The target was UPF0301 protein B1A74_07965 from Thioalkalivibrio.

Target sequence: MDTASSGTLESSLRDQFLIAMPSLNDGLFSHAVAYMCEHDAEGALGLVINQPTELTLRDLLQHVELEPADDLPELPVFRGGPVQPEHGFVLHSSEQQWRATQPLTDQVSLTTSRDILEAINAGNGPARVLITLGHAGWGPGQLESELGENAWLTAPSDTGILFETPPAERWSRAAELIGIDVNLISSASGHA

Starting minibinder: MPLVKKETKLDEEEFEEILKNVVQFIPFGEDYVLVLARINGRIRIYSVSKEIYEELKKKYESQ

This is the structural model for those sequences.
Amino acid sequence: MDTASSGTLESSLRDQFLIAMPSLNDGLFSHAVAYMCEHDAEGALGLVINQPTELTLRDLLQHVELEPADDLPELPVFRGGPVQPEHGFVLHSSEQQWRATQPLTDQVSLTTSRDILEAINAGNGPARVLITLGHAGWGPGQLESELGENAWLTAPSDTGILFETPPAERWSRAAELIGIDVNLISSASGHA
Amino acid sequence: MPLVKKETKLDEEEFEEILKNVVQFIPFGEDYVLVLARINGRIRIYSVSKEIYEELKKKYESQ
């Protein structure tokens, strides 16, 4: 427990998962896992990573008048949160950068420029990718207040959970990172 | 990156065209819903307010 003596670095939740507590009411964030891209005194930005939609990258490309390649991988579009549902956000592995890439770690980057979608369509995209519409946003002090009310648990992120684990398993796998018994949680939820 | 046009109002012609061609509604929380419609052989995506969505959904389900 080294956070108390180091100042505010350990208080930033950038590159952490937020795990919605089971007590949250049914709503957009019920059983959500968010990957935190930004967190500072002005607020926070996260992307929900476990709520795929039936919308695909092919649908998005058609909509923005880019012709989808015949061999385009089938990539679902995730509901990243309720803010700016018209805007795309792409989490990806960090081996490449595009025009509006913000590196978050050596392994995870966020890109908000259209050129990454063009690259994926051309077969030159990142090895690992998660595409969302919309994001979760918190105003100044809001996330801290919700943490104090036990609405969320935090966990260090894990790139396997972020990019590889099936979306339906991501909540349970993230909960395991902080020592919660996934078998008890899965049996008790009753959502299967 | 902006990918979908936000629609705060639809005139009657636009509303009816979307209604005739709806493929799917995708809720994005309390304020907005994405509506997919196939128009002229292409998928069009609309970000509509909750109020517009409720009107579309009601009429869509009554057909």
């Amino acid at each position: 427990m080294d956070t108390a003596s180091s100042g505010t670095l350990e208080s930033s939740l950038r590159d952490q998962f937020l795990i919605a507590m089971p007590s949250l009411n049914d709503g957009l964030f019920s059983h959500a896992v968010a990957y935190m891209c930004e967190h500072d005194a002005e607020g926070a930005l996260g992307l929900v990573i476990n709520q795929p939609t039936e919308l695909t990258l092919r649908d998005l490309l058609q909509h923005v008048e880019l012709e989808p390649a015949d061999d385009l991988p089938e990539l679902p579009v995730f509901r990243g949160g309720p803010v700016q549902p018209e805007h795309g956000f792409v989490l990806h592995s960090s081996e490449q950068q595009w025009r509006a890439t913000q590196p978050l770690t050596d392994q995870v980057s966020l890109t908000t420029s259209r050129d990454i979608l063009e690259a994926i369509n051309a077969g030159n995209g990142p090895a690992r990718v998660l595409i969302t519409l919309g994001h979760a946003g918190w105003g100044p002090g809001q996330l801290e207040s919700e943490l104090g009310e036990n609405a969320w648990l935090t966990a260090p992120s894990d790139t396997g959970i972020l990019f590889e684990t099936p979306p339906a398993e991501r909540w349970s796998r993230a909960a395991e990172l902080i020592g919660i018994d996934v078998n008890l949680i899965s049996s008790a939820s009753g959502h299967a | 990156m902006p990918l979908v046009k936000k629609e705060t109002k639809l005139d009657e012609e636009e509303f009816e065209e979307i209604l005739k061609n709806v493929v799917q509604f995708i809720p994005f929380g309390e304020d907005y819903v994405l509506v997919l419609a196939r128009i002229n052989g292409r998928i069009r995506i609309y970000s509509v307010s909750k109020e517009i969505y409720e009107e579309l959904k009601k009429k869509y389900e009554s057909q």

All structures here were modelled, and every effect on binding is a prediction drawn from them, not a measurement.

## Mutant 1: M1N and L36Y

The binder's Met1 lay against target Gly88, Thr112, Ser113, Arg114 and Leu117, with backbone hydrogen bonds to Gly88 and Thr112. Its Leu36, on the second strand, touched target Leu55. Computed binding went down sharply, and the binder could not be placed reliably. A short polar side chain may be a poor substitute for methionine, though the bulkier tyrosine could also be responsible.

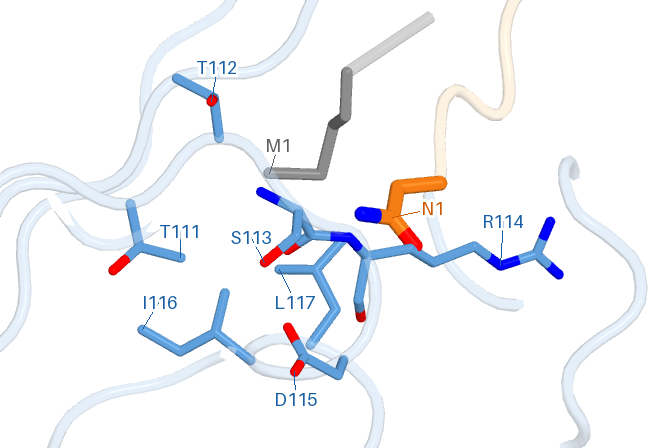
M1N overlaid on the earlier pose near target Thr112, Arg114 and Leu117, with the old side chain gray, the new one orange and target residues blue. These views use one predicted model apiece and draw its polar contacts as dashes; the discussion ignores those that don't recur across predictions.

## Mutant 2: L3Q and I43T

Binder Leu3 sat among target Leu60, Leu117 and Leu133, while Ile43, on the third strand, met target Asp59. Computed binding went down, with no dependable pose. Both mutations added polarity, and an amide among those leucines seems particularly costly.

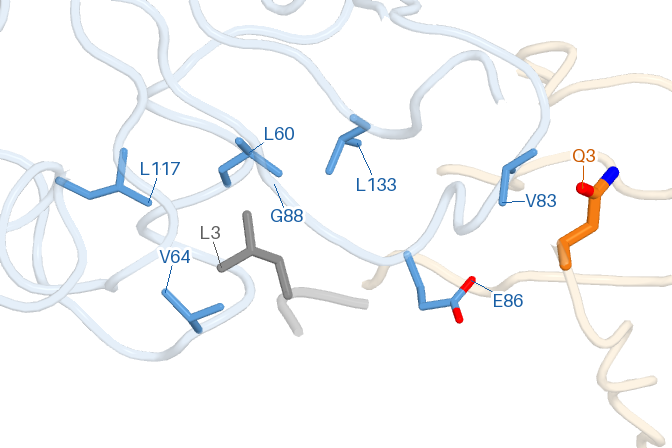
L3Q overlaid on the earlier pose, with target Leu60, Leu117 and Leu133.

## Mutant 3: K5V and P27R

Binder Lys5 had no lasting contact, and Pro27, in a loop, hydrogen-bonded through its backbone to target Arg79. The pair sent computed binding down and left the pose uncertain. Arginine may have loosened the loop or repelled the target's own arginine.

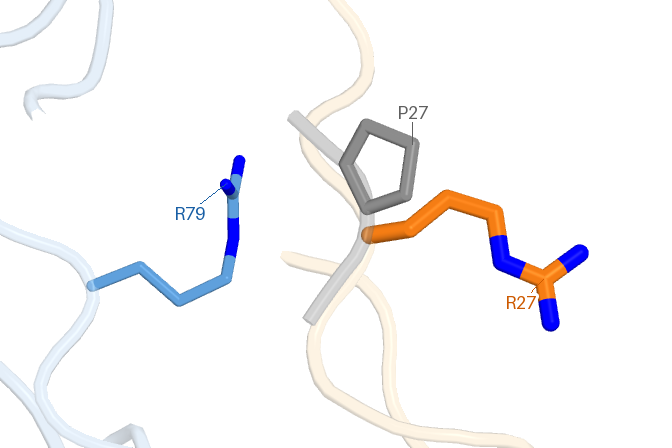
P27R beside target Arg79.

## Mutant 4: M1L and Q24Y

Binder Met1 lay along target Thr112 to Arg114, and Gln24, on the first strand, touched target Glu54. Computed binding went down, and no convincing complex emerged. Hydrophobicity alone may not suffice at position 1, but the tyrosine clouds that reading.

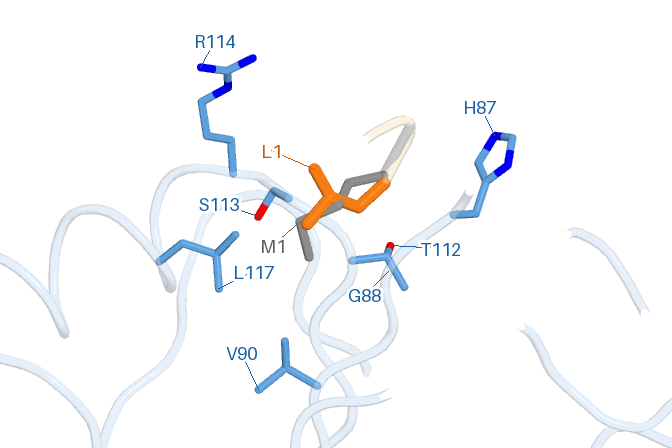
M1L with target Gly88, Thr112, Arg114 and Leu117.

## Mutant 5: K6R and I45P

Binder Lys6 formed a salt bridge with target Glu86. Ile45, on the third strand, touched target Leu55, Leu60 and His63, with a backbone hydrogen bond to the histidine. Computed binding went up substantially, and this mutant became the baseline.

Arg6 kept the salt bridge and also rested against Glu86. Pro45 still touched Leu55 and His63, although the backbone bonds to His63 from binder positions 3 and 45 disappeared. Binder Val4 reached target Leu133, Val23 reached target Glu54, and Gln24 bonded to the Glu54 backbone. The binder seems to have settled more snugly, though neither mutation can be credited alone.

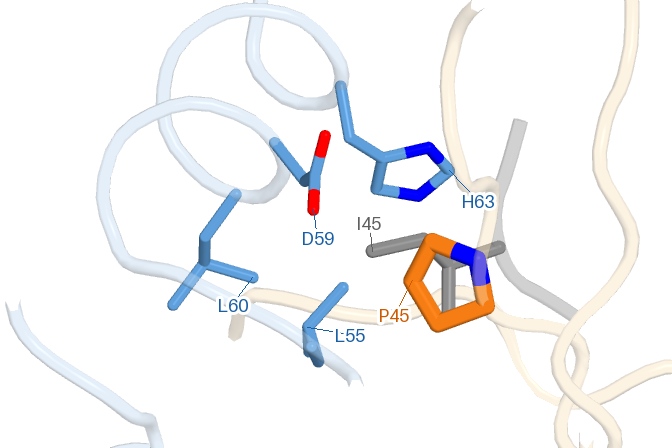
I45P with target Leu55, Asp59, Leu60 and His63.

## Mutant 6: V4R and L34W

Binder Val4 paired its backbone with target Glu86 and touched Leu133, which binder Leu34, on the second strand, only grazed. There was a steep drop in computed binding, and the pose became unreliable. Two much larger side chains probably crowded this patch.

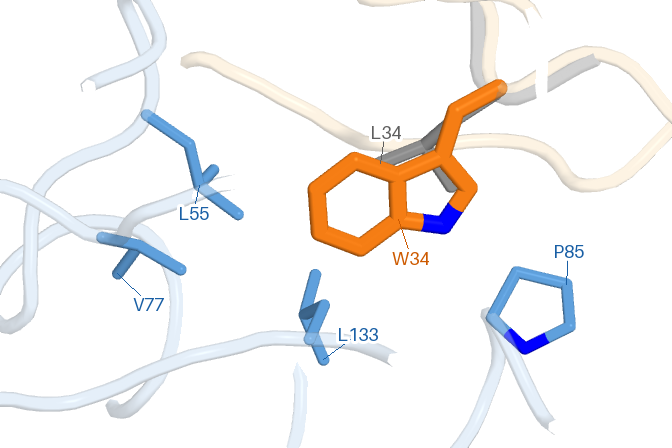
L34W overlaid on the earlier pose, with target Leu55, Pro85 and Leu133.

## Mutant 7: M1T and R42Q

Binder Met1 again lay against target Thr112 and Leu117, while Arg42, on the third strand, touched target Gln62. Computed binding went far down, without a trustworthy pose. Asparagine, leucine and threonine had now all accompanied losses at position 1, suggesting a need for methionine's long, flexible chain, although none was tested alone.

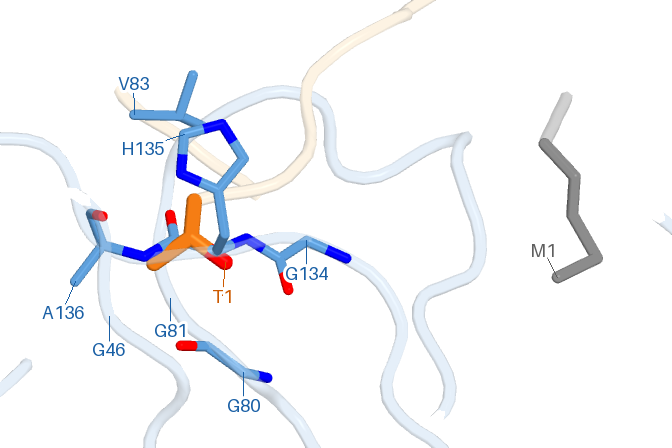
M1T overlaid on the earlier pose, with target Gly80, Gly81, Val83 and His135.

## Mutant 8: F28D and L34I

Binder Phe28 spread across target Arg79, Gly81, Pro82, Pro85 and Leu133, and Leu34 brushed that same leucine. Computed binding stayed about level, and the baseline was kept.

Asp28 touched target Leu28 and formed a salt bridge with Arg79, while Ile34 reached target Pro85. Binder Pro27 lost its bond to Arg79. Gains and losses may have cancelled, and the aromatic ring looked dispensable.

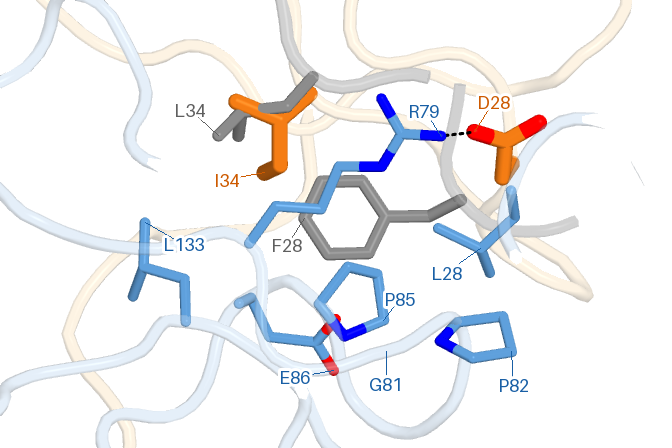
F28D and L34I with target Leu28, Arg79, Pro85 and Leu133.

## Mutant 9: F28L and P45A

Binder Phe28 covered the target loop from Arg79 to Pro85, and Pro45 met target Leu55 and His63. This time computed binding went down.

Leu28 held only target Arg79 and Pro82. Ala45 regained the backbone bond to His63 but no longer nestled against it, and binder Ile43 left target Asp59. Proline's fit may matter more than that hydrogen bond.

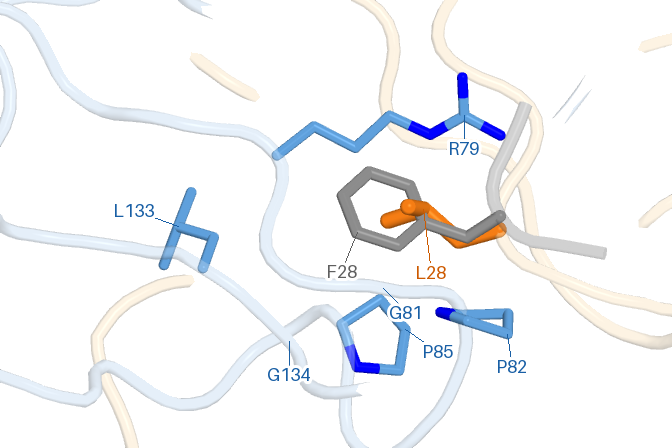
F28L with target Arg79, Pro82, Pro85 and Leu133.

## Mutant 10: L36F and R42E

Binder Leu36 rested on target Glu54 and Leu55, and Arg42 on target Gln62. Computed binding went down heavily.

Phe36 touched target Thr53 instead. Glu42 hydrogen-bonded to Gln62, but binder Ile43 lost target Asp59. The ring may not fit leucine's place, and glutamate may be unwelcome near the acidic Asp59.

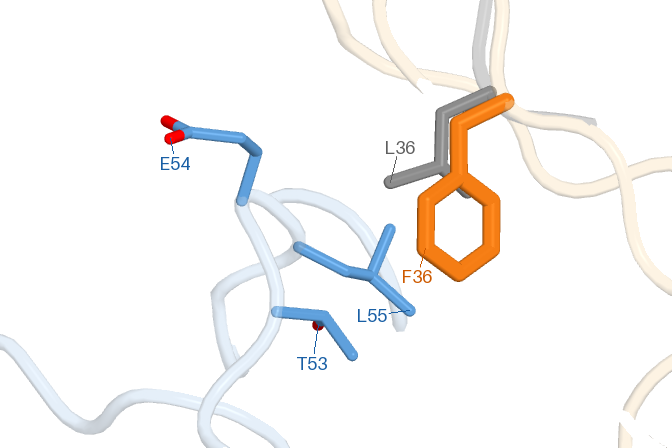
L36F with target Thr53, Glu54 and Leu55.

## Mutant 11: R42E and I43F

Binder Arg42 touched target Gln62, and neighboring Ile43 lay against target Glu54 and Asp59. Computed binding fell a long way, and the model found no firm placement. Glu42 had now featured in two large losses, consistent with charge repulsion, though the added ring could also have clashed.

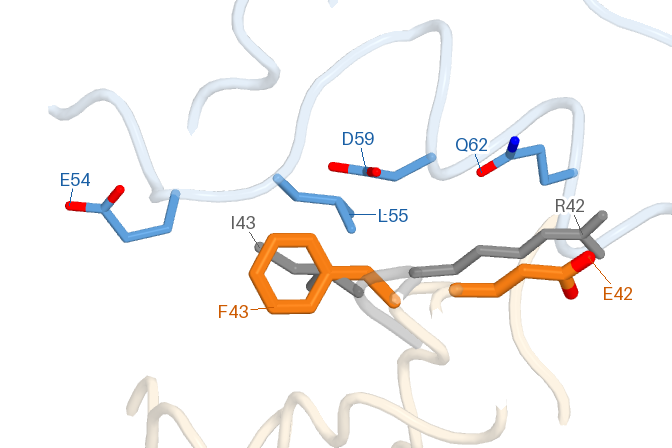
I43F and R42E with target Glu54, Leu55, Asp59 and Gln62.

## Mutant 12: P2W and I26L

Binder Pro2 touched target His87, and Ile26, on the first strand, touched target Thr53 and Arg79. Computed binding went up, making this the baseline.

Trp2 covered both Glu86 and His87 of the target, and binder Leu34 reached target Pro85. Leu26 kept only Thr53, and binder Pro27 lost its bond to Arg79. The broad indole plausibly outweighed those losses.

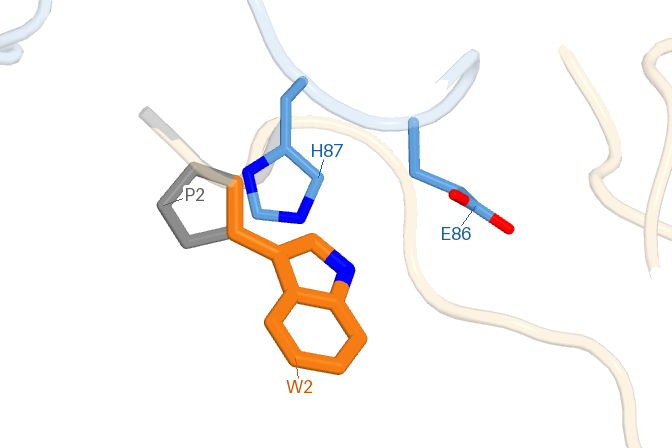
P2W with target Glu86 and His87.

## Mutant 13: L26I and F28A

Binder Leu26 touched target Thr53, while Phe28 now lay against target Leu28, Arg79 and Pro82. With these mutations computed binding went up, and both were carried forward.

The restored Ile26 regained Arg79, and Ala28 sat against target Pro82 and Pro85. Binder Pro27 recovered its bond to Arg79 and touched target Leu28, while Glu30 reached target Val83. Alanine may let the loop draw closer, but the returning isoleucine could share the credit.

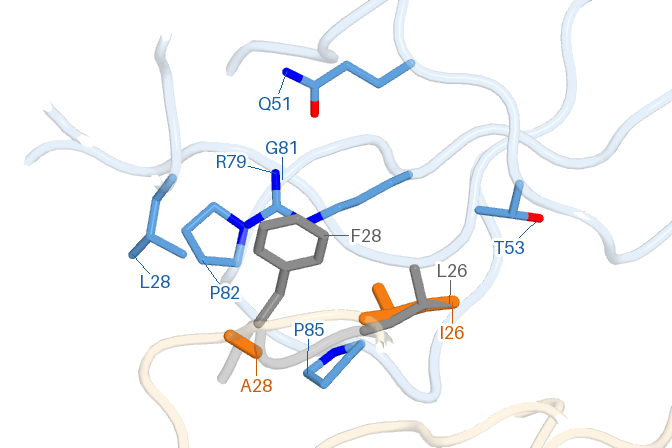
F28A and L26I with target Thr53, Arg79, Pro82 and Pro85.

## Mutant 14: E30R and R44N

Binder Glu30, in that loop, touched target Val83 and Pro85 and hydrogen-bonded to the Gln84 backbone. Arg44, on the third strand, skimmed target His63. Computed binding went down.

Arg30 retained only Val83, and Asn44 made no lasting contact. The carboxylate probably accepted a backbone hydrogen bond, which arginine's side chain cannot do.

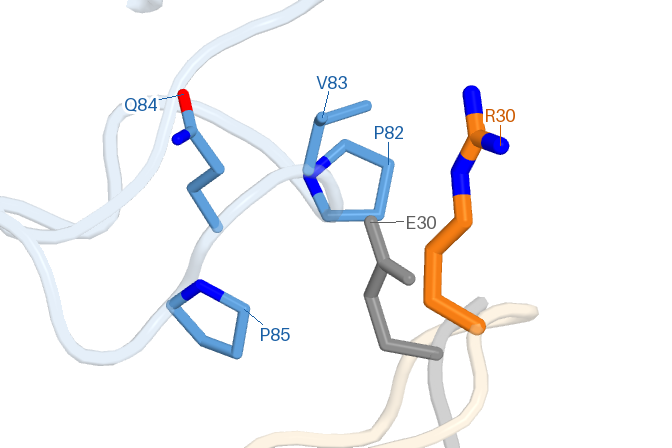
E30R with target Val83, Gln84 and Pro85.

## Mutant 15: E30N and Y32H

Binder Glu30 held target Val83 to Pro85, and Tyr32, on the second strand, lightly brushed target Pro85 and Glu86. Again computed binding went down.

His32 stayed just as marginal, while Asn30 lost steady contact altogether. Asparagine can accept a hydrogen bond, but it was presumably too short, and it lacks the charge.

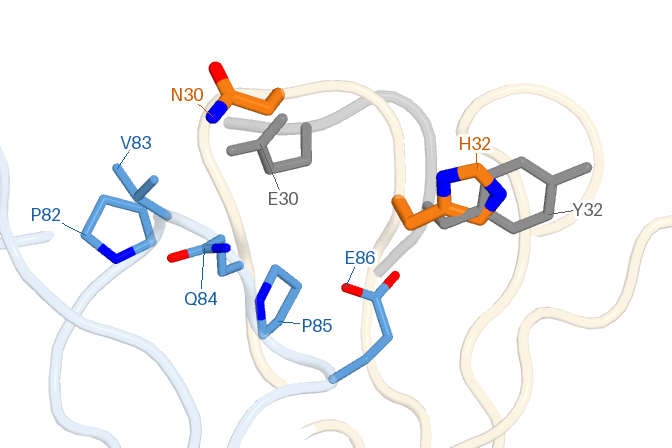
E30N and Y32H with target Val83, Gln84, Pro85 and Glu86.

## Mutant 16: K5Q and L36F

Binder Lys5 only grazed target His63, whereas Leu36 sat against target Glu54 and Leu55. Computed binding went down markedly, leaving the pose in doubt. Every aromatic tried at position 36 had accompanied a large loss, suggesting limited room, though Lys5 may also matter.

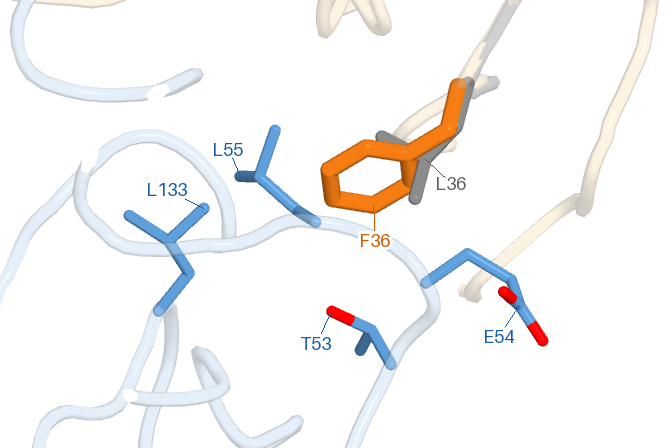
L36F overlaid on the earlier pose, with target Thr53, Glu54, Leu55 and Leu133.

## Mutant 17: Q24M and E30K

Binder Gln24 touched target Thr53 and Glu54 and bonded to the Glu54 backbone, much as Glu30 bonded to that of target Gln84. The result was a large drop in computed binding.

Met24 kept the contacts but not the bond, and Lys30 disengaged. Binder Pro27 and Leu34 also lost target Leu28 and Pro85, respectively. Removing both polar anchors probably loosened this side of the interface.

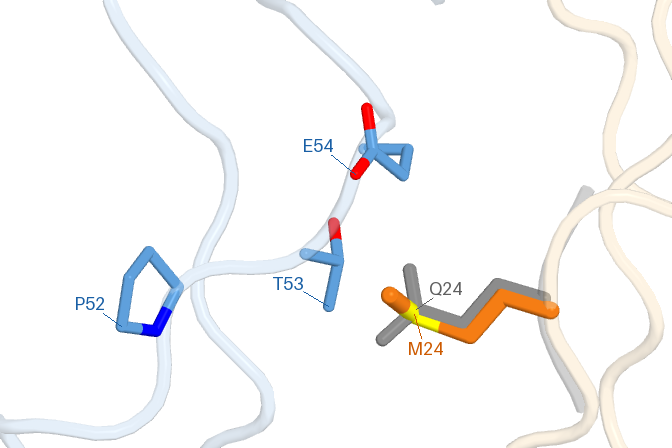
Q24M with target Pro52, Thr53 and Glu54.

## Mutant 18: K5R and V23A

Binder Lys5 skimmed target His63, and Val23, on the first strand, leaned on target Glu54. Computed binding went down steeply.

Arg5 remained peripheral, Ala23 hardly reached Glu54, and binder Ala28 lost target Pro85. These modest changes do not fully explain so large a fall.

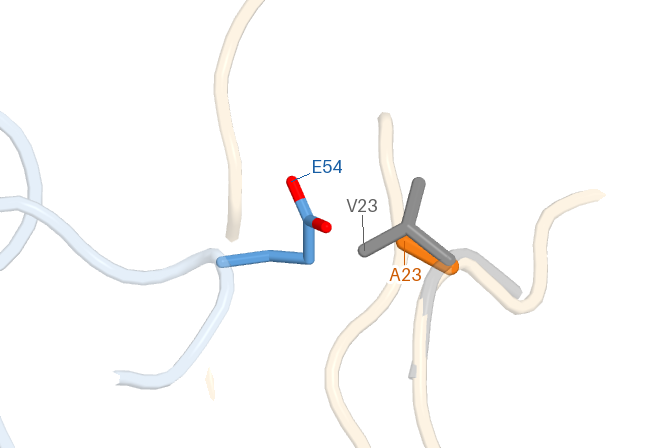
V23A beside target Glu54.

## What the predictions favor

Mutant 13 was the best overall, with a confidently modelled interface and computed binding far above the start. It differed from the starting binder by P2W, K6R, F28A and I45P.

Final sequence: MWLVKRETKLDEEEFEEILKNVVQFIPAGEDYVLVLARINGRIRPYSVSKEIYEELKKKYESQ

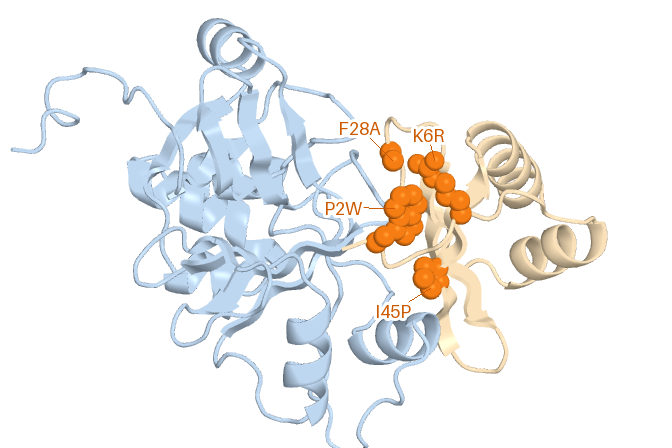
The final complex, with the target pale blue, the binder pale orange and side chains that differ from the start as orange spheres.

Because mutations came in pairs, each preference is an inference. The predictions favor a binder N-terminus that pairs its backbone with target Glu86, Gly88 and Thr112. That segment did best with methionine at position 1, a broad aromatic at 2 over target His87, leucine at 3 among the target's leucines, compact valine at 4 and arginine at 6 against target Glu86.

Along target Arg79 to Pro85, they favor binder Ile26 and Pro27, a small residue at 28, and glutamate at 30 to reach the Gln84 backbone. Around target Thr53 to His63, they favor binder Val23, a hydrogen-bonding Gln24, aliphatic side chains at 36 and 43, Arg42 and Pro45.

They argue against replacing binder Met1 or Glu30, making position 3 polar, placing an acid at 42, or forcing large side chains into 4, 34, 36 and 43. Even the peripheral Lys5 is safest left alone, since every mutant that changed it lowered computed binding.